Student: The target is mRNA interferase from Curtobacterium sp. Leaf261.

Target sequence: MVIRRGDVHWARLTQTDGLVKRRPVLVVQADRFNRSRIGSVLVVPLTSNTAAGEYPGNVFVPSSVSGLARDSVVTTPEVRSLQRHEVDERIAELPLSLVRDVDRGLRLVLGL

Starting nanobody sequence: QVQLVESGGGSVQAGGSLRLSCAASGYTDGIYIMAWFRQAPGKGDERVAVILTADGITNYADSVKGRFTISQDNAKNTVYLQMNSLKPEDTALYYCASYARDPFLRIRQNWGQGTQVTVSS

Co-folded model of the target and the binder:
Amino acid sequence: MVIRRGDVHWARLTQTDGLVKRRPVLVVQADRFNRSRIGSVLVVPLTSNTAAGEYPGNVFVPSSVSGLARDSVVTTPEVRSLQRHEVDERIAELPLSLVRDVDRGLRLVLGL
Amino acid sequence: QVQLVESGGGSVQAGGSLRLSCAASGYTDGIYIMAWFRQAPGKGDERVAVILTADGITNYADSVKGRFTISQDNAKNTVYLQMNSLKPEDTALYYCASYARDPFLRIRQNWGQGTQVTVSS
């Protein structure tokens, strides 16, 4: 399975209660790392709670471009490291303008 | 102050066309998503068209696909909805929404008051 920065995938995420849930995630790891032998992938989850768009650095994504049934928000502070086998099928490729918005949000929340 | 002002609504017979406009003003940051919604009597809101303003990428509800076209004039911060082959079912209050970022990258959503479209058989 090819993993590229800016693609939305289903993934198996461990929640704070220890339960594993299938969630949509955006790949934010640079492609030179995606093409390497590294076993991990950096991702940010999407939430259908669109009120999350009020938080600084988050990115609203209409369902029409995410391939998801509902509008969603990329929650940039929630960077997660997953194993490659925890990343499941690709849903969509986000438009470049939205990826750039996520880049700005990541810089803001990471202090870069 | 951020404002969205719709125009171009009116009455038309089935099979006719209308072009709606939505002019945005008062933004200090760029708008990144514009959308058209409609609300028919006794029904919930339907998002009929969306445009990502930087890329020009568009999407439509199935109910209007092939008949409606969203477009933009970036120089004027204006989006348009060209509505062709109108049906009585298209009768609704049409309004636009904008999604913009403030200087802290928070998403700011704004709504227009709407313009009425009435399609008679």

Tutor: All structures and outcomes here are computed predictions, untested by experiment.

Student: In the first trial, does D55K make the binder stick better to the target?

Tutor: No, it makes predicted binding worse. The binder's Asp55, in the CDR2 loop, rests against target Ser97 and hydrogen-bonds to both its backbone and its side chain. With lysine, the binder cannot be placed reliably. A likely reason is that lysine's side chain cannot accept hydrogen bonds as aspartate's does. The starting design remains the baseline.

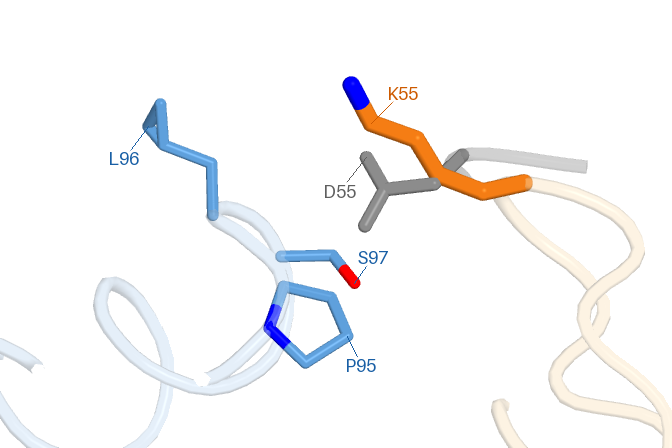
D55K beside target Pro95, Leu96 and Ser97, with the old side chain in gray, the new one in orange and target residues in blue. The close-ups each come from a single predicted structure, whose polar contacts are dashed; the discussion ignores those that don't recur across predictions.

Student: How do you rate L52F as a modification?

Tutor: Most likely harmful to predicted binding. Leu52, also in CDR2, sits against a hydrophobic patch formed by target Val65, Pro95 and Leu98. Phenylalanine is hydrophobic too, yet the modelled complex becomes uncertain, so its rigid ring may be too bulky here.

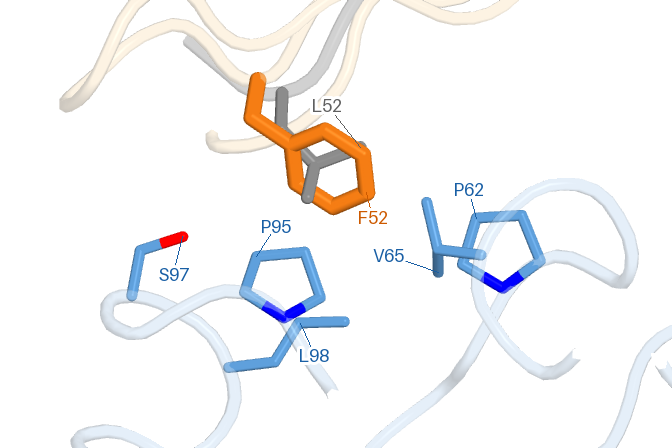
L52F among target Pro62, Val65, Pro95, Ser97 and Leu98.

Student: Does I57T give a better binder, a worse one or an equivalent one?

Tutor: A worse binder, by prediction. Ile57 in CDR2 leans on target Pro95, and no dependable arrangement emerges with threonine. The smaller, more polar side chain probably covers the proline ring less well.

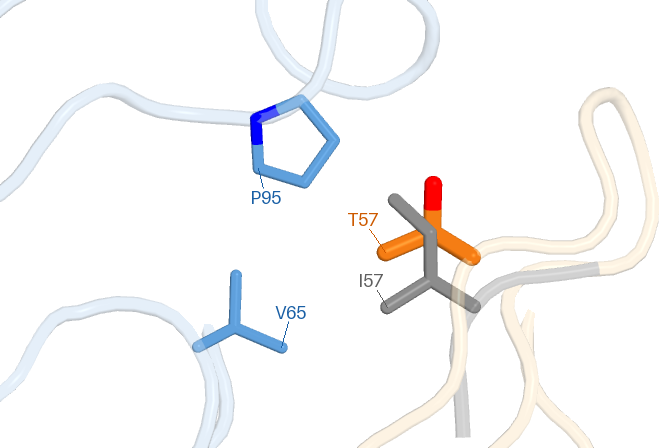
I57T with target Val65 and Pro95.

Student: Is L105I enhancing, neutral or detrimental for affinity?

Tutor: Detrimental to computed affinity. Leu105 in CDR3 lies against target Arg104 and Leu108, and the mutation leaves the binder's position in doubt. Isoleucine is the same size but branches closer to the backbone, which suggests that shape matters here.

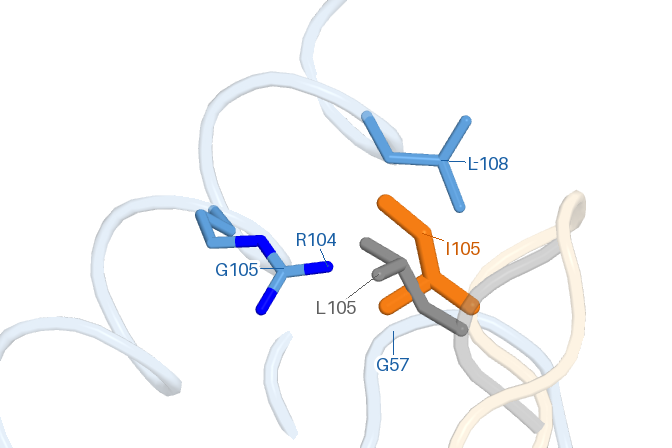
L105I near target Gly57, Arg104, Gly105 and Leu108.

Student: Does Y99E help the binder hold on?

Tutor: No, binding is expected to weaken. Tyr99 in CDR3 contacts target Phe60, whereas the glutamate variant has no trustworthy placement. Trading an aromatic ring for a charge plausibly deprives Phe60 of a suitable neighbour.

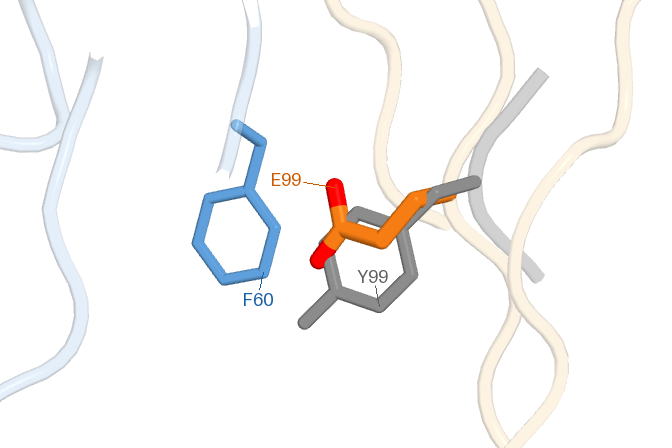
Y99E beside target Phe60.

Student: What is your rating of I107N?

Tutor: Probably harmful, according to the prediction. Ile107 in CDR3 makes a backbone-to-backbone hydrogen bond with target Gly53 and nestles against Gly53, Val59 and Phe60. The asparagine complex is too uncertain to read contacts from. Its amide may fit this site poorly, or the loss of branching next to the backbone may unsettle the loop.

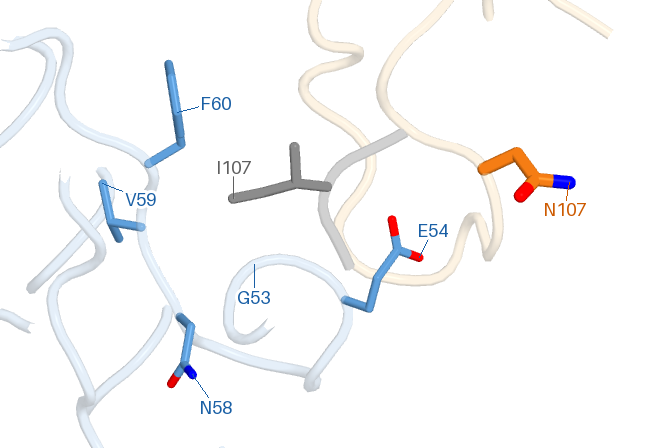
I107N laid onto the earlier design's pose, with target Gly53, Glu54, Asn58, Val59 and Phe60.

Student: Evaluate D55H: better, worse or equivalent?

Tutor: A worse binder in the predictions, with no clear docking arrangement. Histidine, like lysine, is larger than aspartate and lacks its negative charge. Both results suggest that a short carboxylate suits the hydrogen bonds with target Ser97, near the start of a helix.

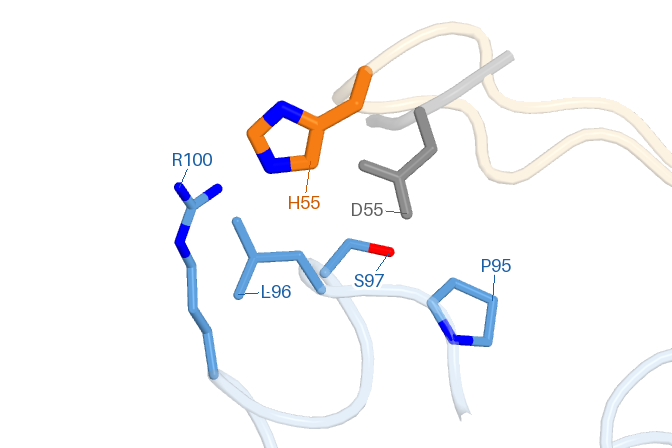
D55H with target Pro95, Leu96, Ser97 and Arg100.

Student: How would you classify the effect of I33E on affinity?

Tutor: Detrimental, as modelled. Ile33 in CDR1 touches target Phe60 and Pro62, and the glutamate variant finds no convincing position. Holding a charge against those two nonpolar rings is probably costly.

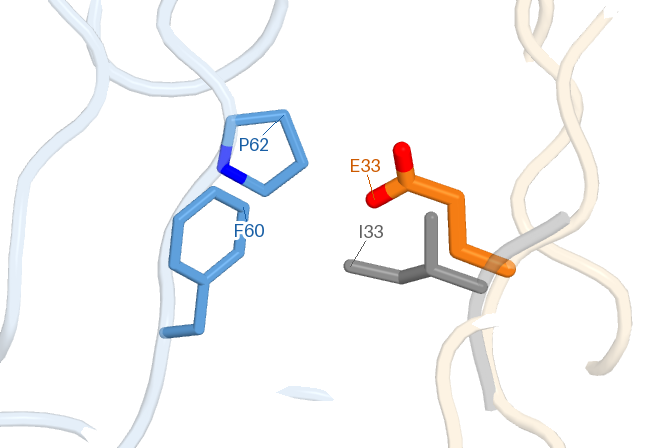
I33E beside target Phe60 and Pro62.

Student: Does I107T make the binder stick better?

Tutor: Yes, it improves predicted binding, and it joins the baseline. The binder's Thr107 keeps the backbone hydrogen bond and packing with target Gly53, while the contacts with Val59 and Phe60 drop away in this structure. Those changes do not explain the gain. Unlike asparagine, though, threonine shares isoleucine's branching next to the backbone, which may preserve the loop's shape.

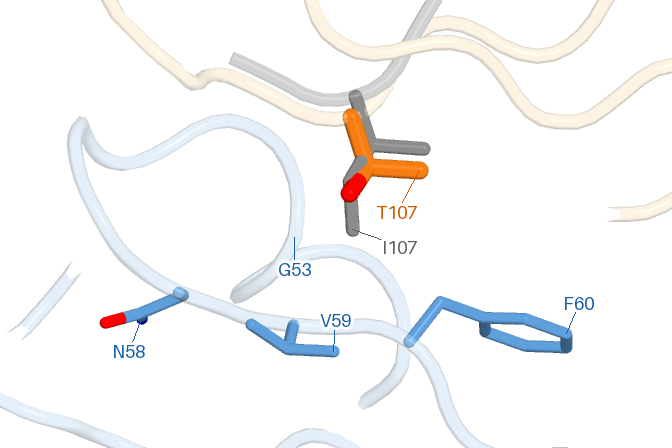
I107T with target Gly53, Asn58, Val59 and Phe60.

Student: How does R108F rate on that baseline?

Tutor: Most likely very harmful, as predicted binding falls sharply. In the baseline, Arg108 in CDR3 forms a salt bridge with target Glu54. Phenylalanine cannot pair with that charge, which may be why the binder no longer has a well-defined position. Arg108 stays.

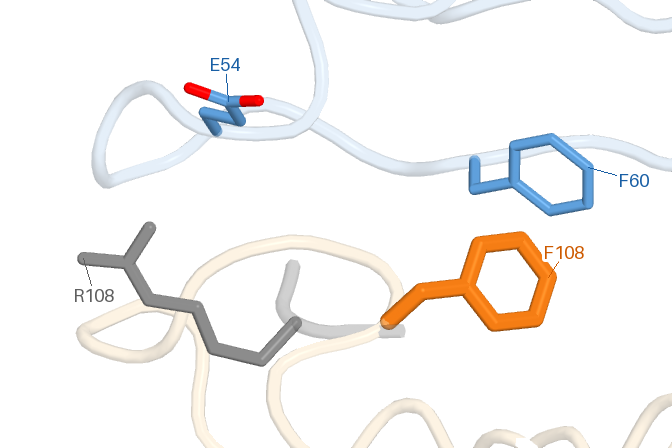
R108F near target Glu54 and Phe60.

Student: Is the binder better, worse or equivalent with N59K?

Tutor: Far better, by prediction, so N59K is carried forward with I107T. Asn59 in CDR2 touches only target Ser64, while lysine reaches both Ser64 and Val65, and the binder's Leu52 gives up its own contact with Val65. Lysine's long carbon chain may cover this helical patch better, but no new salt bridge appears, and the contacts hardly account for so large a gain.

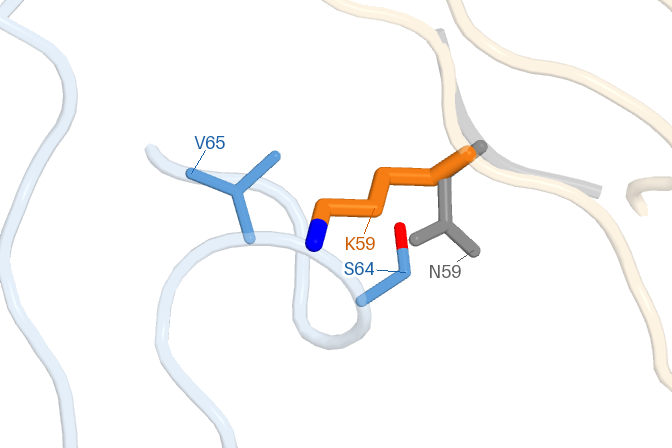
N59K beside target Ser64 and Val65.

Student: Would you class Y32R as enhancing, neutral or detrimental?

Tutor: Enhancing for predicted affinity, and it enters the baseline too. Tyr32 in CDR1 hydrogen-bonds to the backbone of target Phe60 and touches Leu98. Arginine exchanges these for packing and a salt bridge with target Asp101, although it comes close to the like charge of target Arg104. Meanwhile, the binder's Arg101 picks up hydrogen bonds to the backbones of target Gly57, Asn58 and Asp101. This polar network seems to outweigh any repulsion.

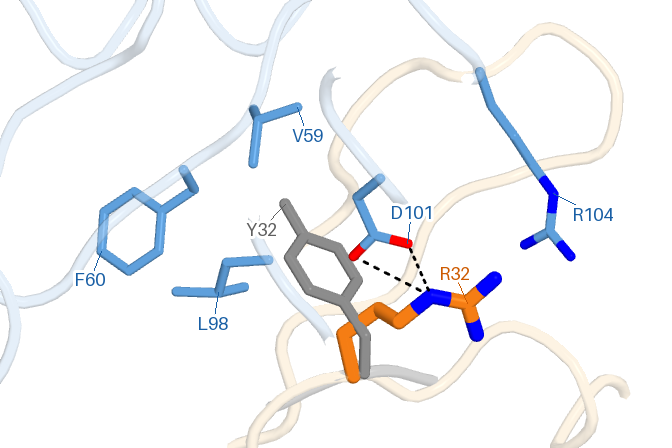
Y32R among target Val59, Phe60, Leu98, Asp101 and Arg104.

Student: Does R106S tighten the binder's grip?

Tutor: No, modelled binding gets worse. Arg106 in CDR3 lies along target Glu54 and Pro56. Serine still touches Glu54 and adds a hydrogen bond to its backbone, but loses Pro56. The binder's Thr107 also loses a contact with target Phe60 that it has in the current baseline. The new bond apparently cannot make up for the lost packing.

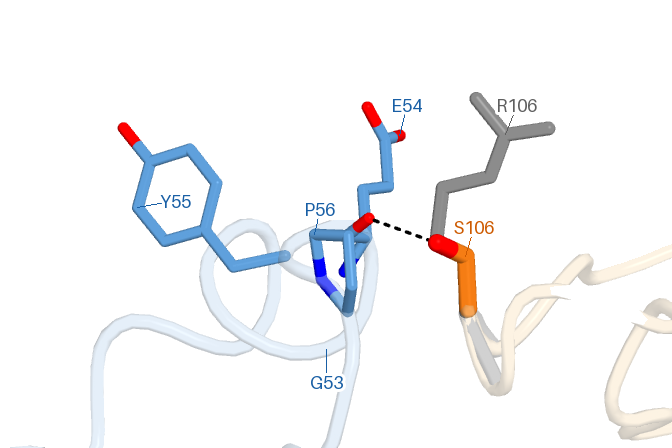
R106S with target Gly53, Glu54, Tyr55 and Pro56.

Student: How would you rate Y99A?

Tutor: Harmful, most likely, going by the prediction. The binder's Tyr99 rests on target Phe60, which alanine only grazes, and the binder's Arg101 loses its hydrogen bond to the backbone of target Asn58. Together with Y99E, this suggests that the ring provides useful coverage of Phe60.

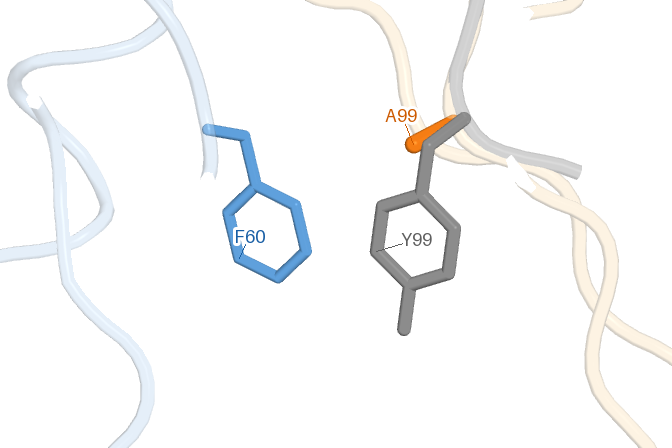
Y99A beside target Phe60.

Student: Evaluate L105F: a better, worse or equivalent binder?

Tutor: A worse binder, as computed. In the baseline, the binder's Leu105 makes a backbone-to-backbone hydrogen bond with target Gly57 and contacts Arg104 and Leu108. Phenylalanine keeps the bond and Leu108 but loses Arg104. Elsewhere, the binder's Asp55 stops packing against target Ser97, and its Arg101 loses the bonds to target Gly57 and Asn58. The ring may be nudging the interface out of position.

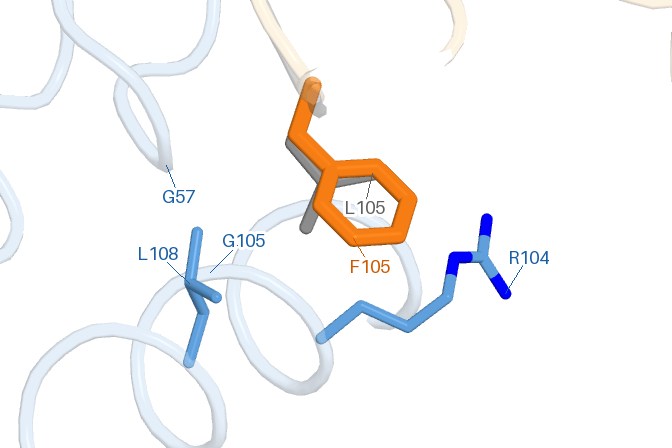
L105F near target Gly57, Arg104, Gly105 and Leu108.

Student: And how do you classify L105Y?

Tutor: Detrimental to expected affinity. Tyrosine retains leucine's contacts with target Gly57, Arg104 and Leu108, yet the binder's Arg101 again loses its hydrogen bonds to the backbones of target Gly57 and Asn58. Both aromatic mutations share that loss, which suggests that extra bulk can fit locally while disturbing a neighbour.

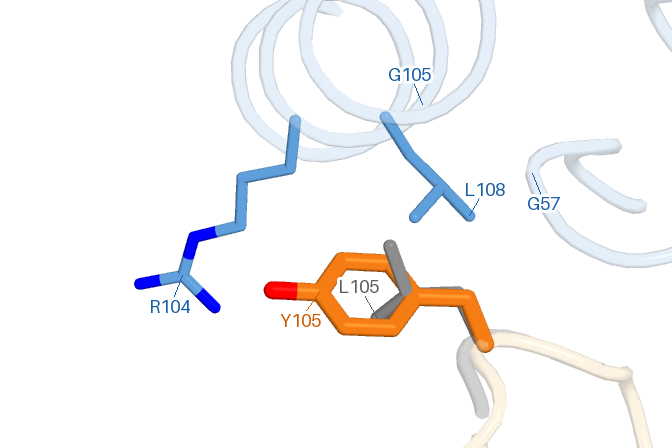
L105Y with target Gly57, Arg104, Gly105 and Leu108.

Student: Which design comes out best overall?

Tutor: The one carrying Y32R, N59K and I107T. It is predicted to bind far better than the starting design, and its interface is modelled with confidence.

Final sequence: QVQLVESGGGSVQAGGSLRLSCAASGYTDGIRIMAWFRQAPGKGDERVAVILTADGITKYADSVKGRFTISQDNAKNTVYLQMNSLKPEDTALYYCASYARDPFLRTRQNWGQGTQVTVSS

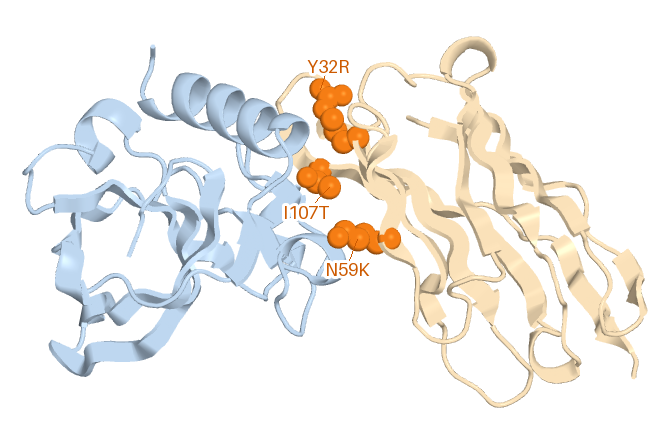
The whole final complex, with the target in pale blue, the binder in pale orange and the side chains changed by Y32R, N59K and I107T as orange spheres.

Student: So what does this target want from a binder?

Tutor: The predictions favor well-fitted nonpolar contacts in three places. Binder Ile33 and Tyr99 cover target Phe60, binder Leu52 and Ile57 cover the patch around target Pro95, and binder Leu105 meets target Arg104 and Leu108.

Around these, they favor matched charges and hydrogen bonds. Binder Arg32 and Arg101 pair with target Asp101, framework Arg47 pairs with target Asp71, and a short acid at binder position 55 bonds to target Ser97. Arginine is also preferred to phenylalanine at binder position 108, although its salt bridge is not seen in the final structure. Long side chains suit binder positions 59 and 106, with lysine against target Ser64 and arginine along target Glu54 and Pro56. At binder position 107, small, branched threonine does best of those tried, with its backbone bonded to target Gly53.

On the binder, the predictions argue against acids facing target Phe60, lysine or histidine at 55, smaller side chains at 57, 99 or 106, and aromatic rings at 52 or 105. At 105, even leucine's isomer fares worse, so shape appears to count as well as hydrophobicity.